Side-chain swaps in a minibinder against a Trueperella TetR family protein

The target was a bacterial regulatory protein of the TetR family from Trueperella.

Target sequence: MEMNNDPRYVRVRGQLCDAARRLALTKPADSITVAELTREAGVSRTTFYQHGDSPAQFVADMVVDVLQPYLDELIDAVATPNENYLLRWRETYVRMLTELREHREFLSALFAPNQPVVVGHITRRLALIFDAYVDEFTSHLREETVSNLWTAMATTQQVYNLIAVLVAWLGTDMKESPDVVVNTYLSLAPPWQLARFQDDGTVSLRRLRAISDIAAGARGRKL

Starting binder sequence: MSRILERIARLINSKGAKRDLAFLYKFRERRLARFLERVRERRRRRSSSSSSSSSEEEEERDAATLRYFEEALAALEEAYREVVARHR

Structure prediction before any mutation:
């Protein structure tokens, strides 16, 4: 499958992105019409429909496109895992949040109260990406399987964990550094996300129980 | 297999179907490439050591996995072409 690399397509997309960014700062993104967006961008409605189905979807895609390279990197990290997987994950997530911080004003406008259409498009597209991430993780399970329910819950959890990080951080005007935000998130992360990979690139969900058992056993030795 | 077909069925009539199907195809294509690399590495190890009949079962699993990827990629490509044709 091929993506359009035509210089005209790229230039028009840039015009649409600039226009959408300006409009979203002055009115709810859910309320932006095709007529307003195309007029602001200086393009026709036919040209707009080559780039998106609606202004709300286009704005949501602008947000996810900022995230996409970092989320692809997280998928790549879990695709070829090693003992440094969590460090690579953390470093990538920090860079992602650093990039998002540069869009603070725009993101604040989008996550302001009652933008359900734009946020709905964001979460739906994120679910597609995190489904790929979770699927890659489960492909490394050592002689284990997980249910369709487990996979669905893990994917949904990752989507809404990212949303929760953004909403909470925007609520403080993003004053905390990305490092602090990621460290805070990791203290809340689900156990499977914190699982350690073996030298052979496999992972087991049972190792989290083994860690608990080791801690309990250590307390039994009084020193 | 059934999970990918269910995903296609939900996506094919949705807004954004073209991009979402392209993403799923790209992801499956990358997974196939990594699978083939793992198979090549396993075969290199077997040729350097004595193997038992358990390698016959492994080859059958590898063949089934390859068929899955080929079928999934074909289904995604067909769905993508259908969406493109609908929007002409």
């Amino acid at each position: 499958m091929e993506m359009n690399n035509d210089p005209r397509y790229v230039r028009v997309r840039g015009q649409l992105c600039d226009a959408a960014r300006r409009l979203a700062l002055t009115k709810p993104a859910d309320s932006i019409t095709v007529a307003e967006l195309t007029r602001e961008a200086g393009v026709s409605r036919t040209t707009f429909y080559q780039h998106g189905d609606s202004p709300a979807q286009f704005v949501a895609d602008m947000v996810v496109d900022v995230l996409q390279p970092y989320l692809d990197e997280l998928i790549d990290a879990v695709a070829t895992p090693n003992e440094n997987y969590l460090l690579r994950w953390r470093e990538t997530y920090v860079r992602m949040l650093t990039e998002l911080r540069e869009h603070r004003e725009f993101l604040s406008a989008l996550f302001a109260p009652n933008q359900p259409v734009v946020v709905g498009h964001i979460t739906r597209r994120l679910a597609l990406i995190f489904d790929a991430y979770v699927d890659e993780f489960t492909s490394h399970l050592r002689e284990e399987t997980v249910s369709n329910l487990w996979t669905a819950m893990a994917t949904t959890q990752q989507v809404y964990n990212l949303i929760a990080v953004l909403v909470a951080w925007l609520g403080t005007d993003m004053k905390e550094s990305p490092d602090v935000v990621v460290n805070t998130y990791l203290s809340l992360a689900p156990p499977w996300q914190l699982a350690r990979f073996q030298d052979d690139g496999t992972v087991s969900l049972r190792r989290l129980r083994a860690i608990s058992d080791i801690a309990a056993g250590a307390r039994g030795r009084k020193l | 297999m059934s999970r990918i077909l269910e995903r296609i069925a939900r996506l094919i009539n949705s807004k954004g179907a073209k991009r979402d199907l392209a993403f799923l195809y790209k992801f499956r294509e990358r997974r196939l490439a990594r699978f083939l690399e793992r198979v090549r590495e396993r075969r290199r190890r077997r040729s350097s050591s004595s193997s038992s009949s358990s390698s016959e079962e492994e080859e059958e699993r590898d063949a089934a996995t390859l068929r899955y990827f080929e079928e999934a990629l074909a289904a995604l490509e067909e769905a993508y072409r259908e969406v493109v044709a609908r929007h002409r």

All structures and binding effects here were predicted by a model, and experiments might show otherwise.

The first variant swapped K to P at binder position 15, F to L at 27 and E to Q at 70. The old residues had no reliable contacts, since the starting binder could not be placed on the target with confidence. The modelled interface improved greatly, and all three swaps were kept. L27, in helix 2, rested against target I129, while P15 in a loop and Q70 in helix 3 made no lasting contact. Leucine may have fitted that hydrophobic spot better, or proline may have stiffened the loop, but their effects were not separated.

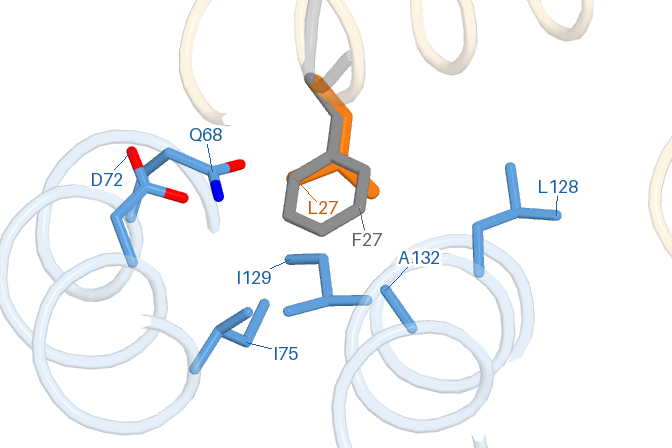
F to L at 27, with the old binder laid onto the new pose, showing the old side chain in gray, the new in orange and target Q68, D72, I75, L128, I129 and A132 in blue. Each close-up shows one of several predicted models, with close polar atoms joined by dashes; a bond that most other predictions lack is treated as absent in the text.

Next came R to L at position 19, D to S at 20 and F to W at 23, all in helix 2. R19 had hydrogen-bonded to the backbone of target Y49, lain against target G52 and D53, and formed a salt bridge with that aspartate. D20 had paired with target R125, and F23 had nestled among target V64, R125, L128 and I129. This variant was predicted to bind far worse and was dropped. It had no dependable placement, plausibly because two charge pairs vanished together.

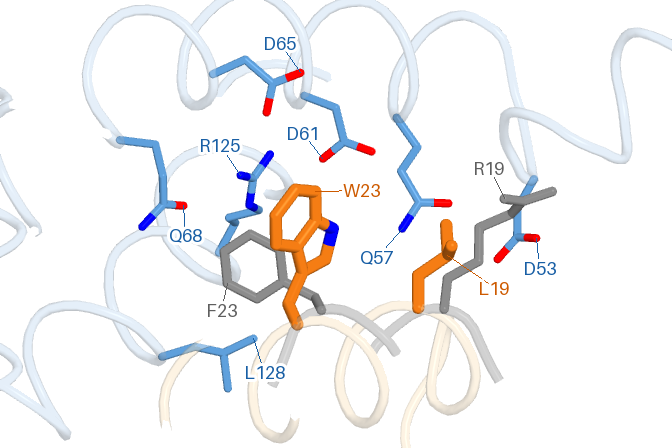
F to W at 23 and R to L at 19, with target residues including D53, Q68, R125 and L128.

S to G at position 48 changed a loop residue with no steady hold on the target. The modelled interface deteriorated sharply, so serine stayed. G48 made no steady contact either, but the binder shifted: its P15 and G16 met target D53, while its R19 lost the Y49 hydrogen bond and its packing and paired with target D61. Added flexibility might have been responsible, though no contact at position 48 explained the result.

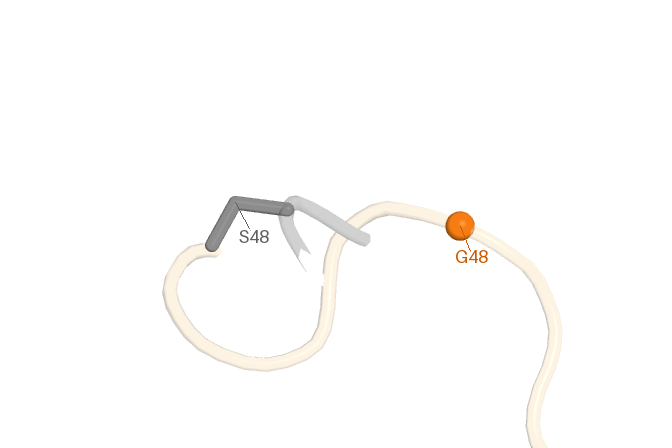
S to G at 48, with the old binder laid onto the new pose and no target residue near enough to draw.

Another variant combined A to G at position 17, E to A at 41 and E to K at 77. Of the old residues, only E77 had reached the target, grazing M1. The design was predicted to bind more tightly and became the best design so far. G17 brushed target R124, and binder P15 gained a backbone hydrogen bond to it, while A41 and K77 had no stable partners. Binder R3 and R31 lost their packing against target D135 and A132, respectively. Glycine perhaps let the backbone approach R124, but it was not tested alone.

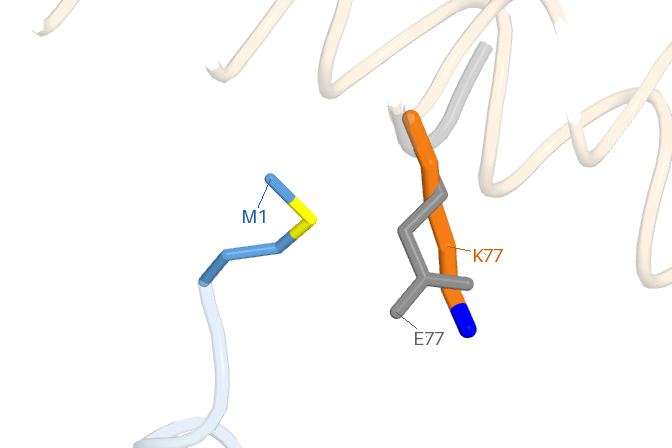
E to K at 77, with target M1.

A to V at position 22, F to P at 23 and R to K at 31 followed. A22 had skimmed target M1, F23 had occupied its hydrophobic patch, and R31 had lain on target I75 while pairing with target D76. Predicted binding was much weaker, and the swaps were discarded. The binder could no longer be docked convincingly. Proline was a likely culprit, since it removes the aromatic ring and disrupts helical hydrogen bonding, although the other swaps may have contributed.

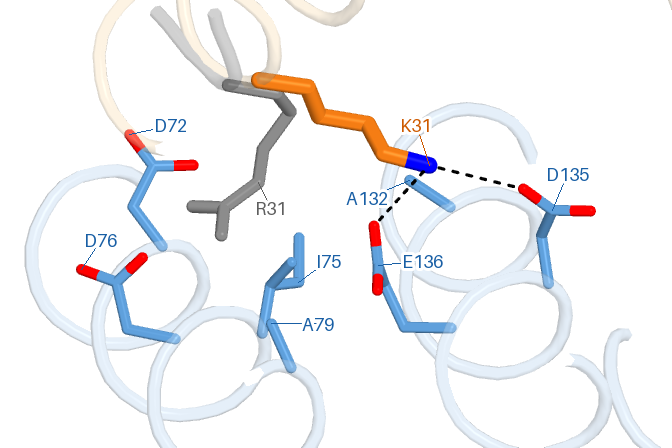
R to K at 31, with target residues including I75, D76, A132 and E136.

The next variant carried R to S at position 3, R to T at 19 and R to Y at 30. R3, in helix 1, had a salt bridge to target D135 and a hydrogen bond to target T151. R19 had held the target's Y49 to D53 stretch, and R30 had a hydrogen bond to target Q68 and a salt bridge to target D72. The modelled interface deteriorated greatly, and the arginines were retained. S3 lost touch with the target, T19 reached only its D53, and Y30 merely leaned on its D72. Binder P15 also lost its hydrogen bond. Removing positive charges opposite acidic residues probably accounted for much of the loss.

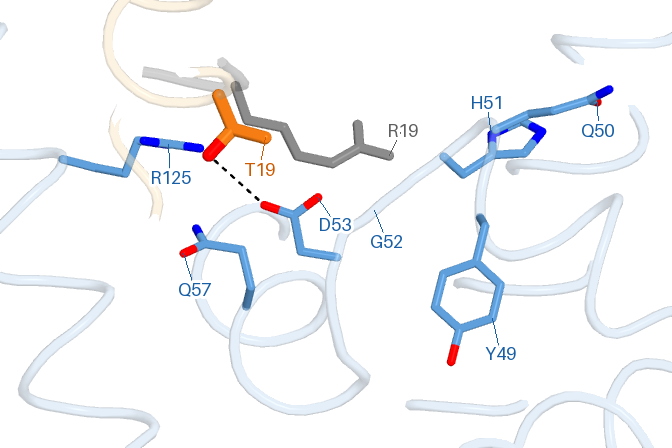
R to T at 19, with target residues including Y49, G52 and D53.

E to Q at position 29 neutralized a helix 2 residue with no regular target partner. Predicted binding was essentially unchanged, and the swap was not adopted. Q29 also stayed out of the interface, and although binder R30 gained packing against target D72, the charge at 29 seemed to matter little.

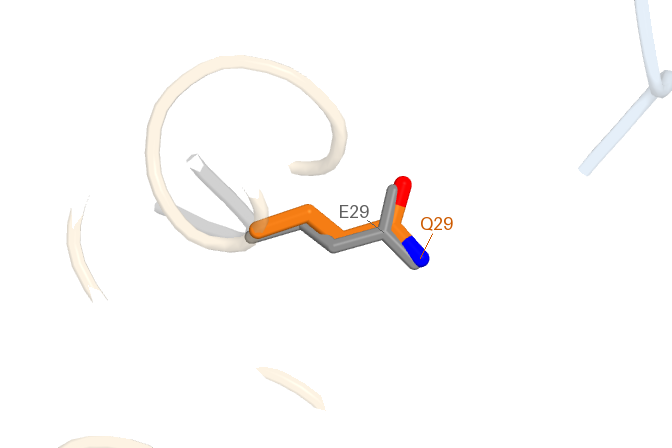
E to Q at 29, with no target residue close enough to show.

R to P at position 19, D to E at 20 and F to W at 23 were then tried together. R19 had gripped the target around D53, D20 had by now bridged both target R124 and R125, and F23 had covered the patch around target L128. The variant was predicted to bind far more weakly and was set aside. P19 only rested on target D53, E20 paired with R124 alone, and binder P15 lost its hydrogen bond. W23 kept phenylalanine's partners and added target Q68, so lost polar contacts and a proline in the helix seemed the likelier causes.

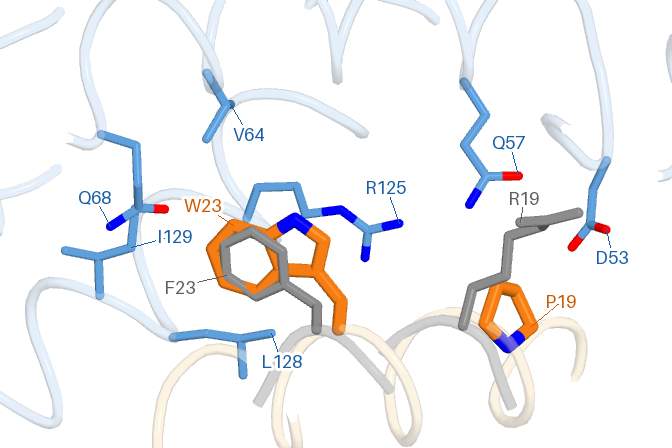
F to W at 23 and R to P at 19, with target residues including D53, V64, R125, L128 and I129.

G to W at position 16 enlarged a loop residue that had only grazed target D53 and R124. The modelled interface was about as good as before, and glycine remained. W16 lay against target H121 and R124, and binder R31 and R34 gained packing, but the P15 hydrogen bond disappeared. The gains and the loss may have cancelled.

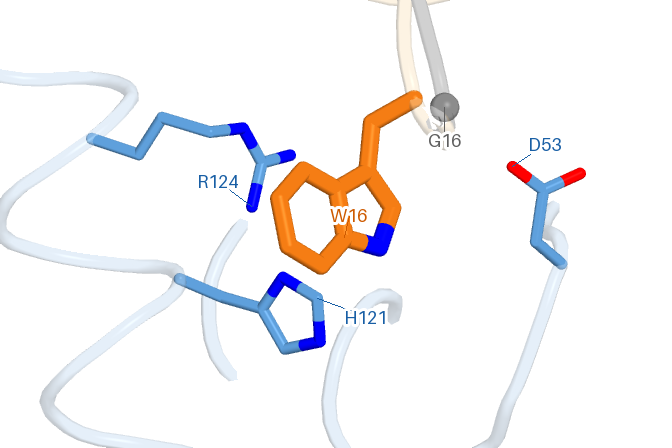
G to W at 16, with target D53, H121 and R124.

R to K at position 7 replaced a helix 1 arginine that had formed salt bridges with target D131 and D135. Predicted binding held level, and the swap was not carried forward. K7 still packed and paired with D131, suggesting that this position's bridge to D135 was dispensable.

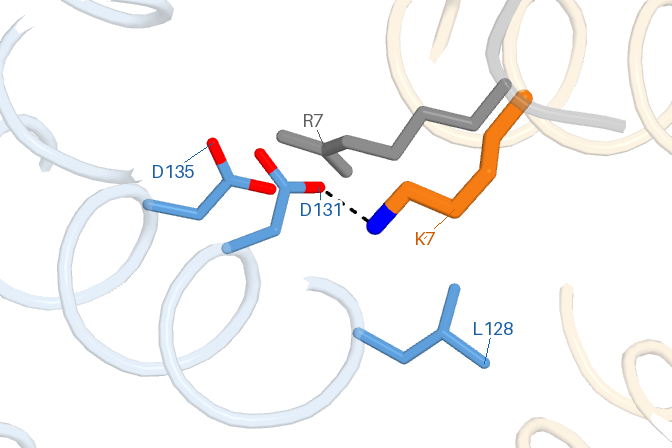
R to K at 7, with target L128, D131 and D135.

Another variant joined R to I at position 19, A to E at 22 and F to W at 23. The old residues had touched the target's Y49 to D53 stretch, its M1 (lightly) and its hydrophobic patch, respectively. This design was predicted to bind worse and was not kept. I19 only packed against target D53, E22 settled on target M1, and W23 preserved the patch contacts. Binder L27, R31 and R34 gained contacts, while P15 lost its hydrogen bond. The additions apparently could not replace the polar bonds of R19, though that swap was not isolated.

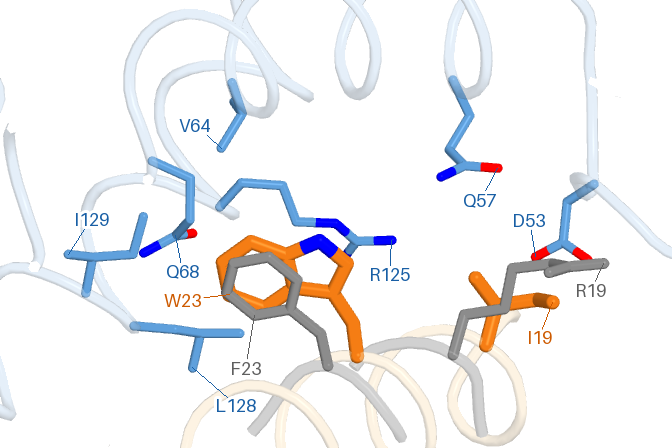
F to W at 23 and R to I at 19, with target residues including D53, V64, R125, L128 and I129.

R to K at position 34 altered a residue that had lain against target D76 and formed a salt bridge with it. There was no clear change in predicted binding, so arginine stayed. K34 kept the packing without the bridge, which implied that this charge pair contributed little.

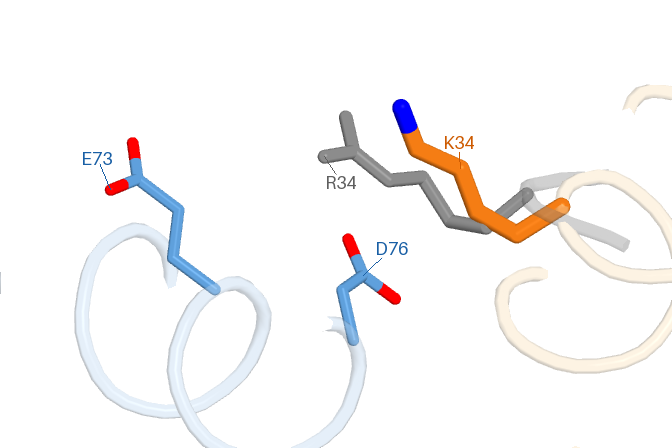
R to K at 34, with target E73 and D76.

R to Q at position 7, R to Y at 19 and D to W at 20 came next. R7 had paired with target D131 and D135, R19 with target D53, and D20 with target R124 and R125. The modelled interface deteriorated severely, and the variant was dropped. Q7 hydrogen-bonded to target D131, Y19 did so to target D61 and R125, and W20 spread over target R124, R125 and L128. Binder F23 lost target V64, and the P15 hydrogen bond went too. Neutral side chains seemed poor substitutes for the salt bridges, and the bulky rings may have displaced their neighbours.

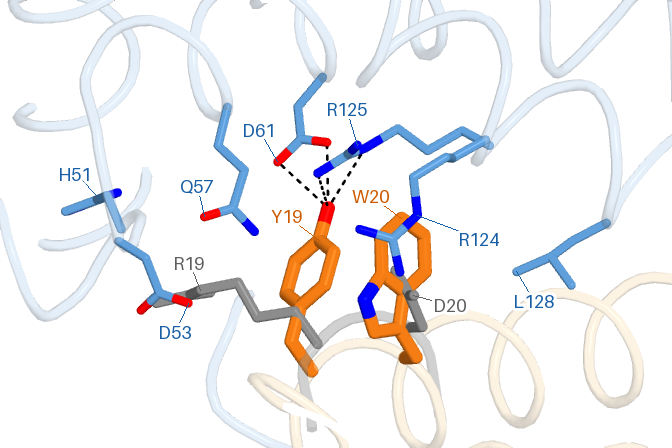
R to Y at 19 and D to W at 20, with target residues including D53, D61, R124, R125 and L128.

R to Y at position 28 replaced a helix 2 residue that had formed a salt bridge with target D135. The variant was predicted to bind better and became the best design so far. Y28 only brushed D135, while binder R31 regained its packing against target A132. Because binder R3 and R7 already paired with D135, removing another arginine may have eased crowding of positive charge, though the contacts did not settle this.

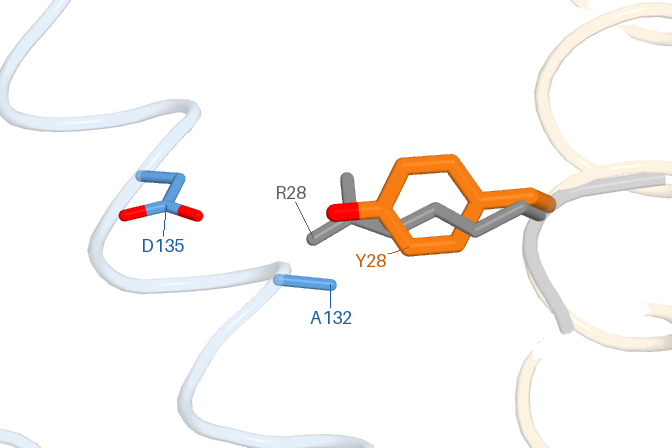
R to Y at 28, with target A132 and D135.

A to R at position 22 lengthened a side chain that had made only glancing contact with target M1. The modelled interface neither improved nor deteriorated appreciably, and alanine was retained. R22 found no lasting partner, so its charge probably had little to act on.

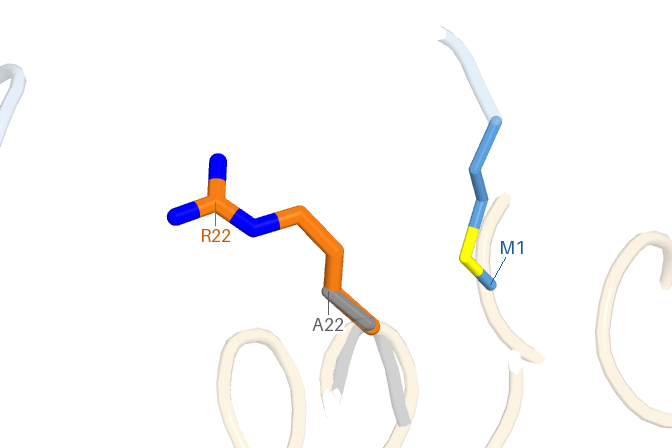
A to R at 22, with target M1.

The best design overall carried K to P at 15, A to G at 17, F to L at 27, R to Y at 28, E to A at 41, E to Q at 70 and E to K at 77. It had a confidently modelled interface and was predicted to bind far better than the start.

Final binder sequence: MSRILERIARLINSPGGKRDLAFLYKLYERRLARFLERVRARRRRRSSSSSSSSSEEEEERDAATLRYFQEALAALKEAYREVVARHR

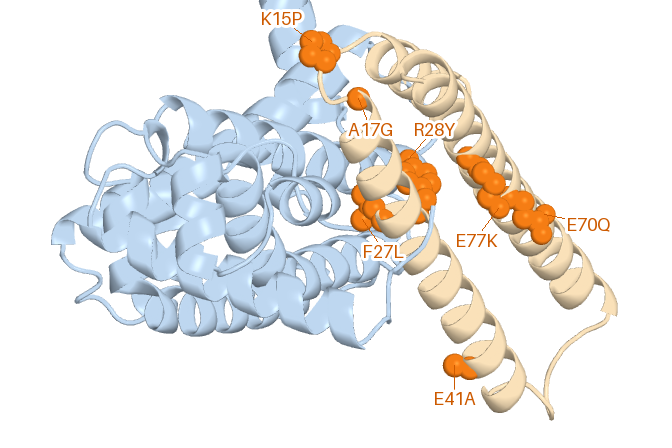
The whole final complex, with the target in pale blue, the binder in pale orange and side chains that differ from the start as orange spheres.

The predictions favored a binder whose helix 2 supplied a hydrophobic centre flanked by matching charges. Binder F23 covered target V64, R125, L128 and I129, with binder L24 alongside, and leucine at 27 was among the swaps that first gave a reliable pose. At one end, the preferred residues were arginine at 19 for target Y49, G52 and D53, aspartate at 20 for target R124 and R125, and a loop that brought the P15 backbone to R124. Binder arginines at 30, 31, 34 and 38 met the target's acidic D72, E136 and D76, while those at 3 and 7 met its D135 and D131. Lysine was tolerated at 7 and 34, tyrosine was preferred to arginine at 28, and single swaps at 16, 22 and 29 made little difference.

The predictions argued against glycine at 48, proline within helix 2 and stripping several charge pairs at once. Every variant that replaced R19, D20 or F23 was predicted to bind worse, so although none was swapped alone, the models favored keeping a long positive side chain at 19, a short acidic one at 20 and phenylalanine at 23.